# Side-chain changes in a minibinder against a DUF2141 protein

The target is a DUF2141 domain-containing protein from Alphaproteobacteria. Its binding site consists largely of loops, together with strand residues and a short helical segment.

Target sequence: MLRTALIALVLAAGCATAPAQADETATVTVQLTGLQPQGSVMMQVFNSAEGYGSGDQLTARQIPITAASASVSFENVPPGQYAIRLFHDVNGNGQLDTNPFGIPTEPFAFSNNARGRFGPASWEDAVFTVTAGPNVHQITIPGSN

The starting design is a 70-residue minibinder with three helices.

Starting sequence: MLYDSDEDEVDAMFARMFFASDEELREIMREYGGEEFLEEGRPKLEIIREFYEEYWDVFLEMLRRRRAAA

Predicted complex (target, then binder):
Amino acid sequence: MLRTALIALVLAAGCATAPAQADETATVTVQLTGLQPQGSVMMQVFNSAEGYGSGDQLTARQIPITAASASVSFENVPPGQYAIRLFHDVNGNGQLDTNPFGIPTEPFAFSNNARGRFGPASWEDAVFTVTAGPNVHQITIPGSN
Amino acid sequence: MLYDSDEDEVDAMFARMFFASDEELREIMREYGGEEFLEEGRPKLEIIREFYEEYWDVFLEMLRRRRAAA
Repeated sequence: MLRTALIALVLAAGCATAPAQADETATVTVQLTGLQPQGSVMMQVFNSAEGYGSGDQLTARQIPITAASASVSFENVPPGQYAIRLFHDVNGNGQLDTNPFGIPTEPFAFSNNARGRFGPASWEDAVFTVTAGPNVHQITIPGSN
Repeated sequence: MLYDSDEDEVDAMFARMFFASDEELREIMREYGGEEFLEEGRPKLEIIREFYEEYWDVFLEMLRRRRAAA
């Protein structure tokens, strides 16, 4: 009766918004360059080879693009292995536009600036390691400038 | 531009499939005659890569023929 209330109060006090400690989580800042200043970047983040191969994203971001470069940060990220794929939705319709032959007319990119031989970049080429604390990952958008 | 070569354009065509939803991918594969590569539970990247490896030369030739016909 009284013991249950004390346990609940202790748990409530432990609900402070501050992270447990910075050295157990990461901040990942993704820096994008080579952008046309219009539309949005549609970015997908994956935290496993299996999820990457199946398209089961960990999280996604839509980043409005108003300059030739942009930066987006992910906070409280567990250390581990990650991959990113993105496209620049230049006209703002939410889709990777293609010509009648199915060839993309809007830029796309992968982490490590990986370029897939004969298709999409593999996990092995796109994967990067996130360590506790601050991490910066730069991606250059092809053919935008 | 976005692409330096015909090869890069064909590579991009297949990479685009990776951004497609599962339903869109099924429709794309049906359109291109690749339905035999679709298997339930099979990772999307594996499907696209196998289809790409078998048909890359076919699509490159197709692209080049259409450009030469101008």

All structures and outcomes here are computed by prediction, and none is measured in an assay. Each mutant is made from, and compared with, the best design so far, called the template. Changes always refer to the binder.

## The N-terminal loop and neighboring helices

For Y3G with D8L, predicted binding deteriorates relative to the template. Binder Y3 lies against target I103 and P104 and hydrogen-bonds to the P104 backbone. Glycine keeps none of this, and binder L2 also leaves target T105, E106 and P107. Position 8 makes no stable contact before or after. Loosening of the N-terminal loop is a plausible cause, although the two changes are not separated.

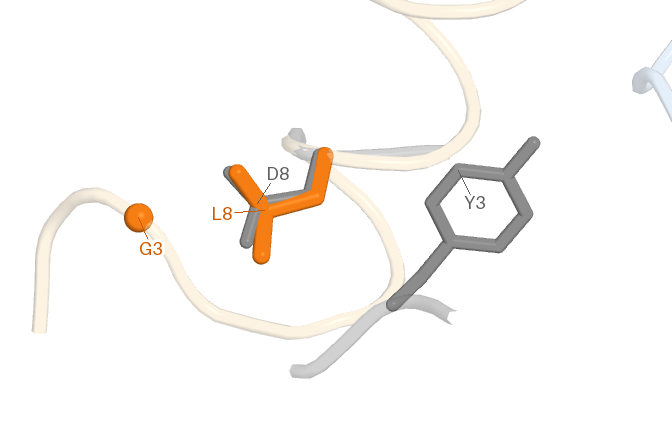
Y3G and D8L, with the old binder laid onto the new pose and no target residue near enough to draw; close-ups show old side chains in gray, new ones in orange and target residues in blue. Each close-up shows one of several predicted models, with close polar atoms joined by dashes; some don't hold up in repeat predictions, and the text doesn't count them.

Modeling suggests that, upon E9R, the binder roughly retains its affinity. Both side chains rest on target I103 from helix 1, so this contact probably depends on their aliphatic stems more than their charge.

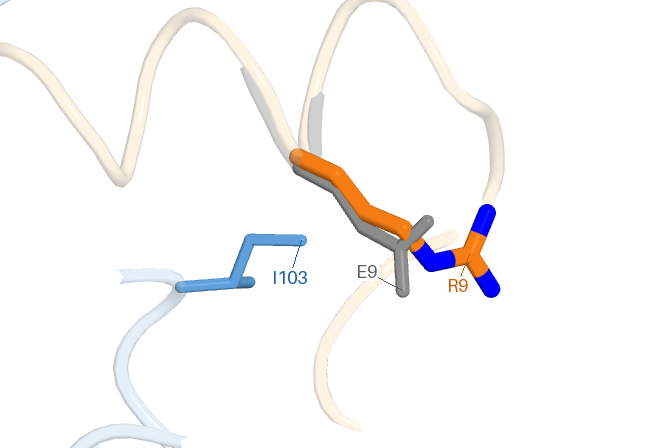
E9R beside target I103.

The predicted consequence of D11E with Y52L is a loss in complex formation. In helix 1, E11 gains hydrogen bonds to the backbone of target F118 and G119, which D11 only grazes. In helix 3, leucine keeps the tyrosine's contact with F118 but not with G119. Other contacts shift in both directions, and neither change can be singled out.

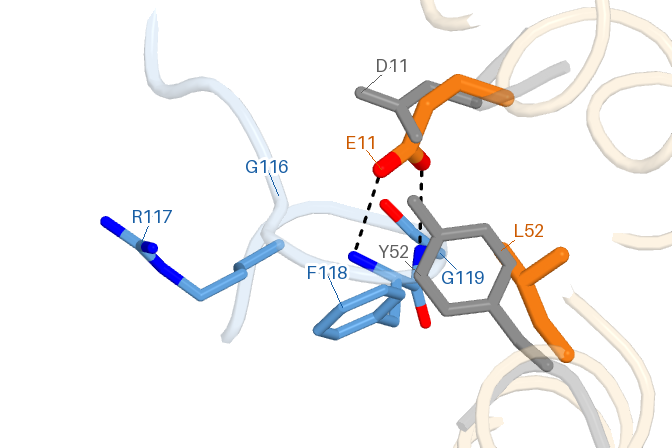
D11E and Y52L with target G116, R117, F118 and G119.

Consider F14M with L45V: predicted affinity is sharply lowered. At the start of helix 3, valine preserves the backbone hydrogen bond to target G53 but no longer reaches target Y52 or P120. In helix 1, methionine loses the faint contact of F14 with target G119 and P120. Both changes may leave the surface around P120 less covered.

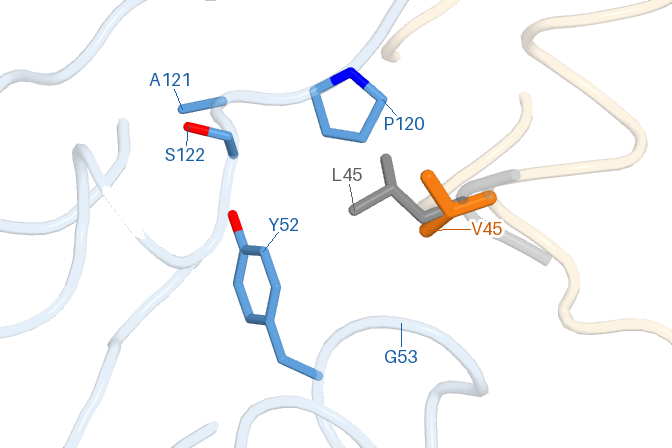
L45V with target Y52, G53, P120, A121 and S122.

## Around target F101 to P104

With M13Q, predicted binding is essentially unchanged. Glutamine maintains this helix 1 contact with target I103 and adds a hydrogen bond to the target F101 backbone. The bond may only offset the cost of placing a polar group at the interface.

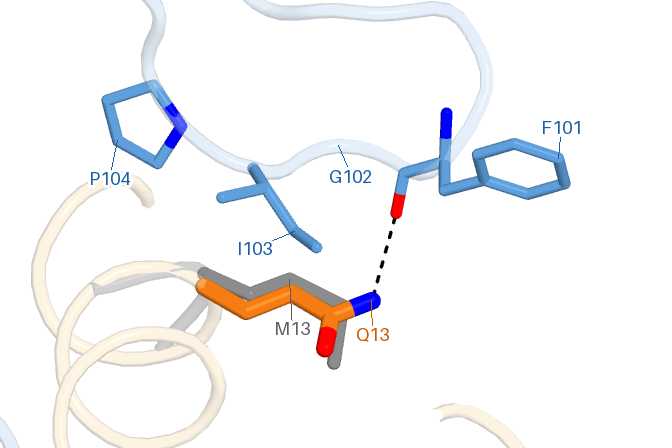
M13Q with target F101, G102, I103 and P104.

Upon D8H with R66H, the modeled binder loses affinity. Histidine 66, late in helix 3, still touches target F101, while H8 merely brushes target R115. Binder L2 again leaves target T105 to P107. Its release in both mutants that replace D8 suggests that the aspartate helps position the N-terminal loop, although D8 is never changed alone.

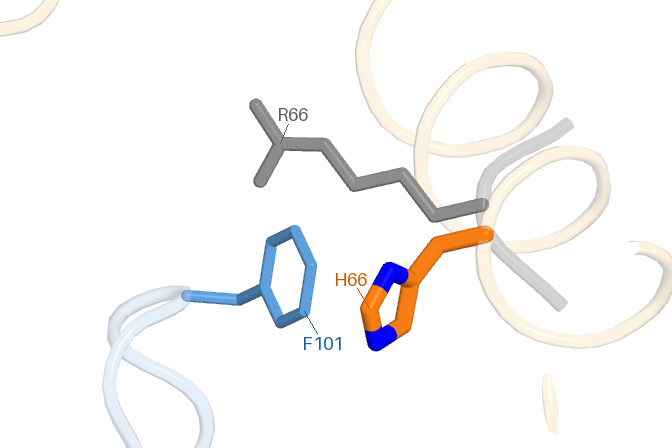
R66H beside target F101.

A12F with W56I brings a large predicted loss, and no reliable complex is obtained. Binder A12 fits against target P104 and F108, where a phenyl ring may lack room. W56 has no stable target contact in the template but could support the binder's fold. Without a trustworthy structure, both explanations remain conjecture.

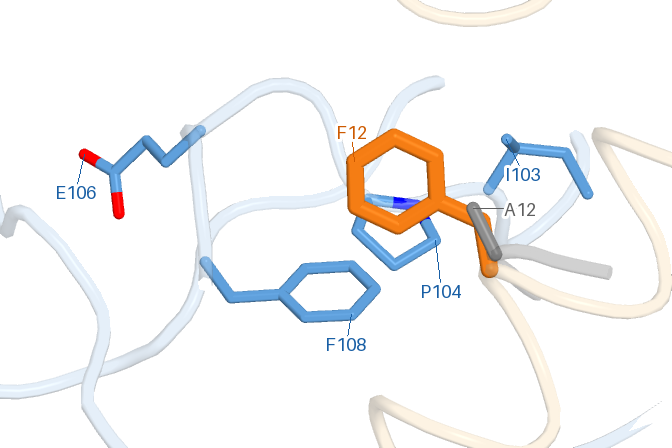
A12F with target I103, P104, E106 and F108.

For R66L, predicted affinity is neither clearly raised nor lowered. Leucine lies against target F101 as arginine does, so the positive charge appears dispensable.

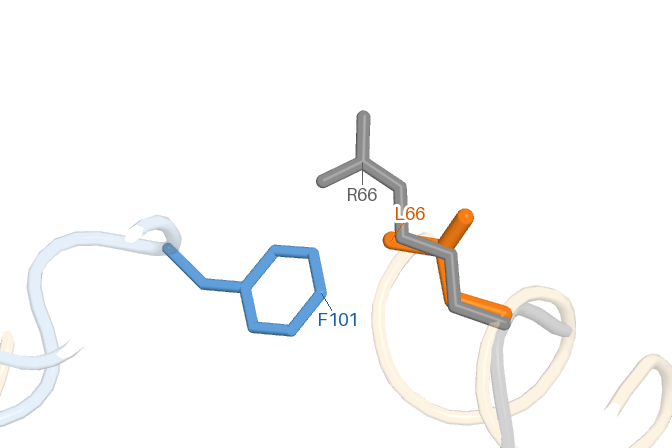
R66L beside target F101.

## Helix 3 and the surface around target F118 and P120

With Y52H, predicted binding improves. Histidine keeps the contact with target F118 and gives up that with G119, which binder A15 now touches. A compact, polar ring may suit this loop better than tyrosine, although the contacts do not establish why. This mutant becomes the template.

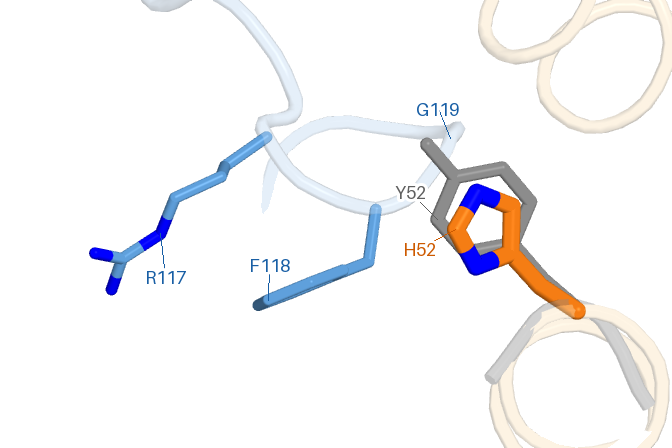
Y52H with target R117, F118 and G119.

Modeling suggests that, upon P43N with L45D, the binder gains affinity. Loop position 43 touches target G53 with either residue. D45 loses the leucine's contact with target Y52, but retains G53 and P120 and forms a salt bridge with target R85. Binder F18 also gains target F108 and G119, and binder R49 reaches target F118, while a few helix 1 contacts lapse. Charge pairing is a likely contributor, though P43N may share the credit. Both changes are carried forward.

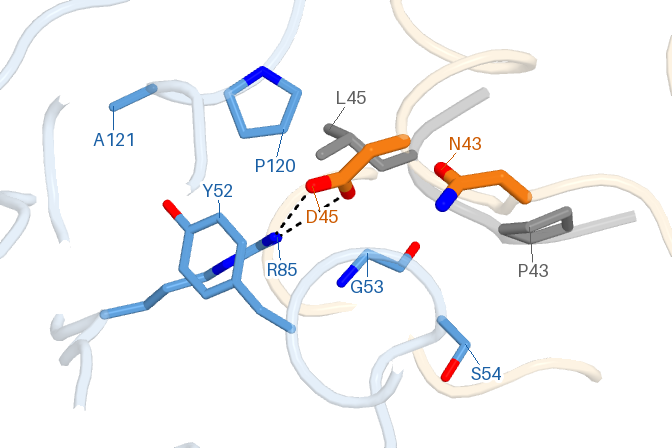
L45D and P43N with target Y52, G53, S54, R85, P120 and A121.

## Helix 1 and the binder's ends

The predicted consequence of D11E with R16A is a large loss. E11 exchanges a salt bridge to target R117 for hydrogen bonds to the target F118 and G119 backbone. In helix 1, A16 touches target P104 in place of the arginine's partner, T98. Binder F18 loses its backbone hydrogen bond to target R85 and its contacts with F108 and G119, suggesting that the helix sits differently.

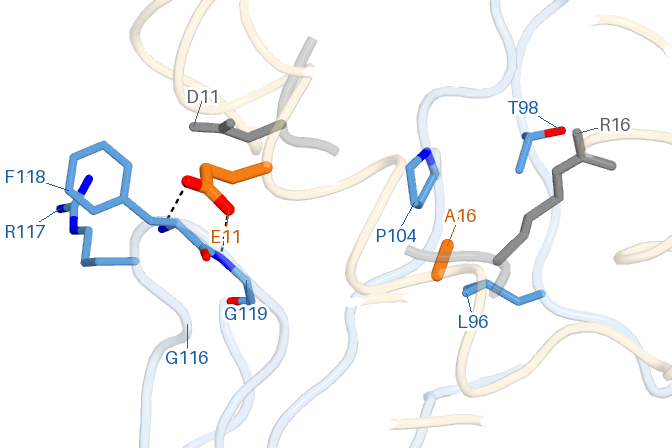
D11E and R16A with target L96, T98, P104 and G116 to G119.

Consider M1S with R16A: predicted affinity falls steeply. Either residue at position 1 only skims the target's C-terminus. A16 again trades target T98 for P104, and binder F18 loses the same three interactions, which points toward the shared change.

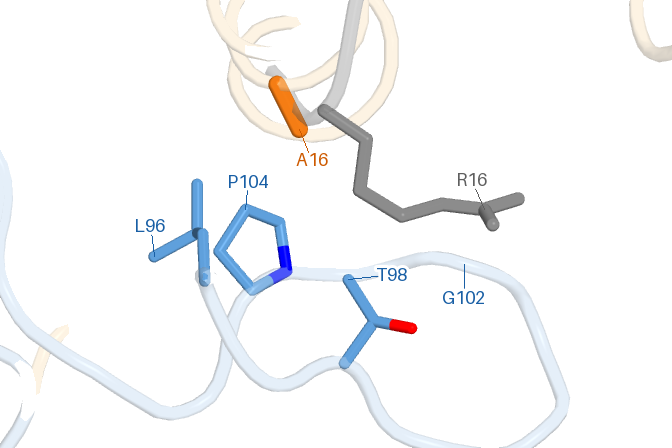
R16A with target L96, T98, G102 and P104.

For M1S with R66A, predicted binding improves. Serine gives up the marginal contacts of M1 with target S144 and N145, and alanine still touches target F101. The contacts do not explain the gain, and neither change is isolated. Both enter the template.

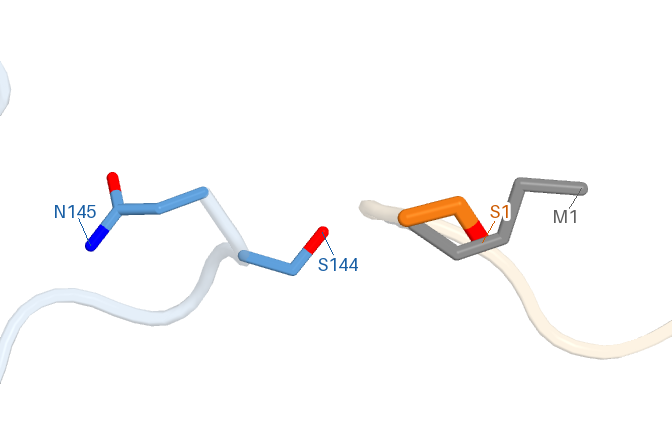
M1S with target S144 and N145.

Upon R16A with F59I, the modeled binder loses much of its affinity. Position 59, in helix 3, has no stable target contact with either side chain. The move of position 16 from target T98 to P104 recurs, as do the losses at binder F18.

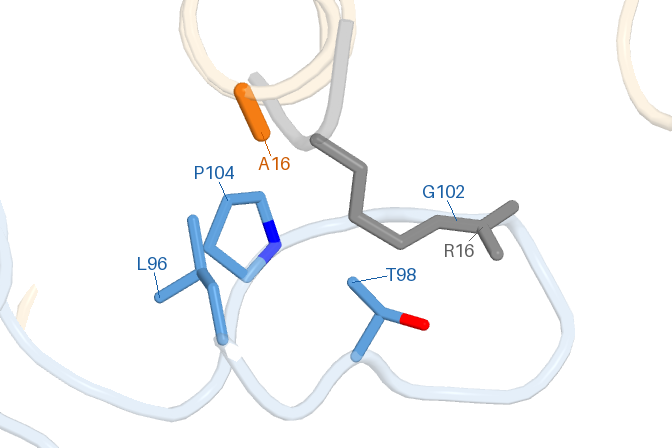
R16A with target L96, T98, G102 and P104.

D11E with M29A gives a large predicted loss. E11 hydrogen-bonds to the target G119 backbone, whereas D11 in this template only grazes target R117. Binder F18 loses its R85 hydrogen bond and F108 contact. Position 29, in helix 2, forms no lasting target contact, so any effect there is presumably indirect. All three mutants containing D11E fare worse despite added hydrogen bonds, but each carries a second change.

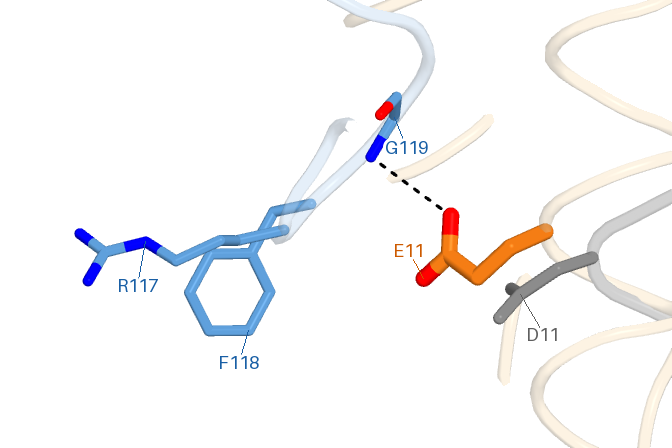
D11E with target R117, F118 and G119.

## Around target R85 and T98

With D45E, predicted affinity is greatly lowered. Glutamate keeps the charge and the interactions with target G53, but loses the R85 salt bridge and the P120 contact. Binder F18 again loses its three interactions, and a new salt bridge from binder D8 to target R115 does not compensate. One extra methylene apparently misplaces the carboxylate. Among the residues tried here, leucine and aspartate touch P120, while valine and glutamate do not.

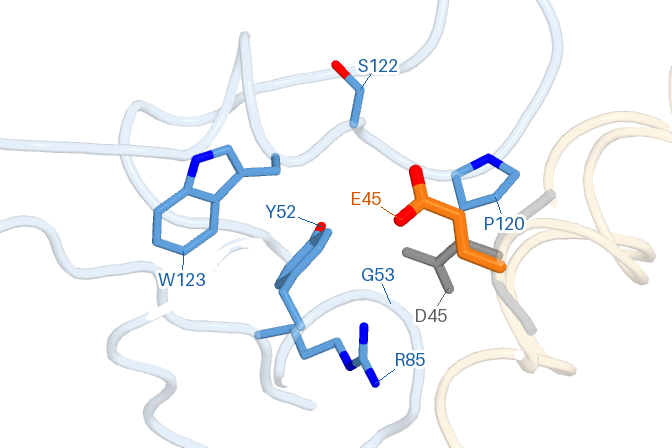
D45E with target Y52, G53, R85, P120, S122 and W123.

For R16A alone, predicted binding deteriorates severely. Alanine contacts target P104 and F108 instead of T98, and binder F18 shows the familiar losses. This change therefore suffices for a drop like those of the earlier pairs containing it. The long arginine may hold helix 1 in the position that F18 requires.

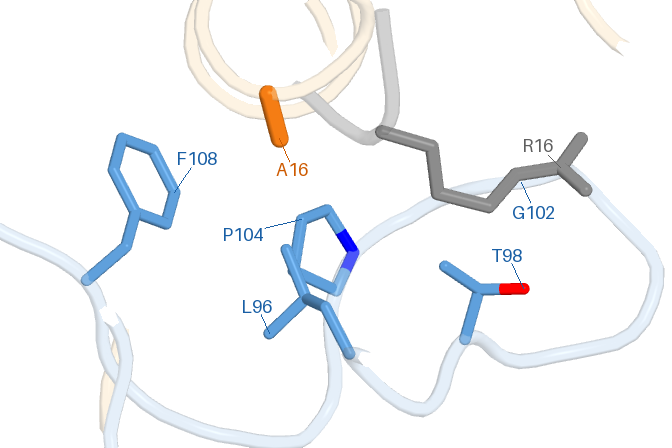
R16A with target L96, T98, G102, P104 and F108.

Modeling suggests that, upon R16A with Y55A, the binder loses considerable affinity. A16 touches target F108 rather than T98, and the F18 losses repeat. Position 55, in helix 3, has no stable target contact either way, and its effect cannot be distinguished from that of R16A.

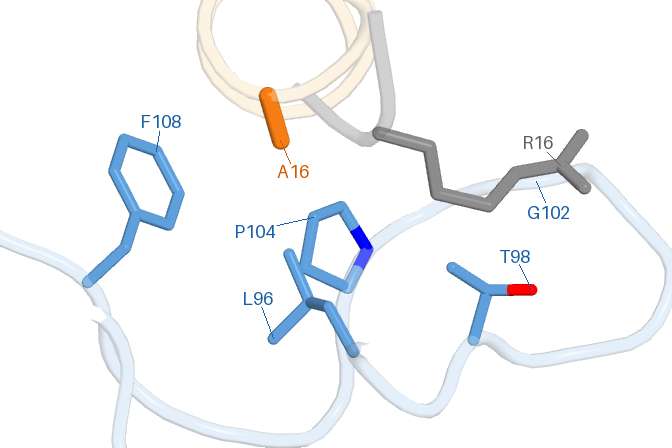
R16A with target L96, T98, G102, P104 and F108.

## The final design and the target's preferences

The best design carries M1S, P43N, L45D, Y52H and R66A. It is predicted to bind far better than the start, with a confidently modeled interface.

Final sequence: SLYDSDEDEVDAMFARMFFASDEELREIMREYGGEEFLEEGRNKDEIIREFHEEYWDVFLEMLRRARAAA

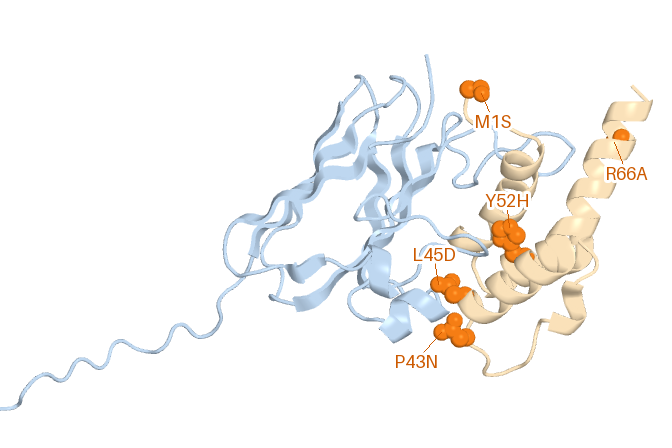
The final complex, with the target in pale blue, the binder in pale orange and side chains that differ from the start as orange spheres.

The predictions favor a helix 1 that presents aromatic F18 and F19 to the target surface around R85, F87, F108 and P120, although neither position is varied here. They favor arginine over alanine at binder position 16, reaching target T98, and probably a small residue at 12. In helix 3, they favor a short acid at 45 that pairs with target R85 while touching P120, and histidine at 52 against target F118. Binder L2 and Y3 cover target I103 to P107, possibly supported by D8.

Binder positions 9, 13 and 66 appear tolerant. The changes to avoid are R16A and D45E and, on weaker evidence from paired changes, D11E, L45V, bulk at 12 and replacement of Y3 or D8. Added hydrogen bonds alone do not bring a predicted gain, and preserving the seating of binder F18 appears to matter more.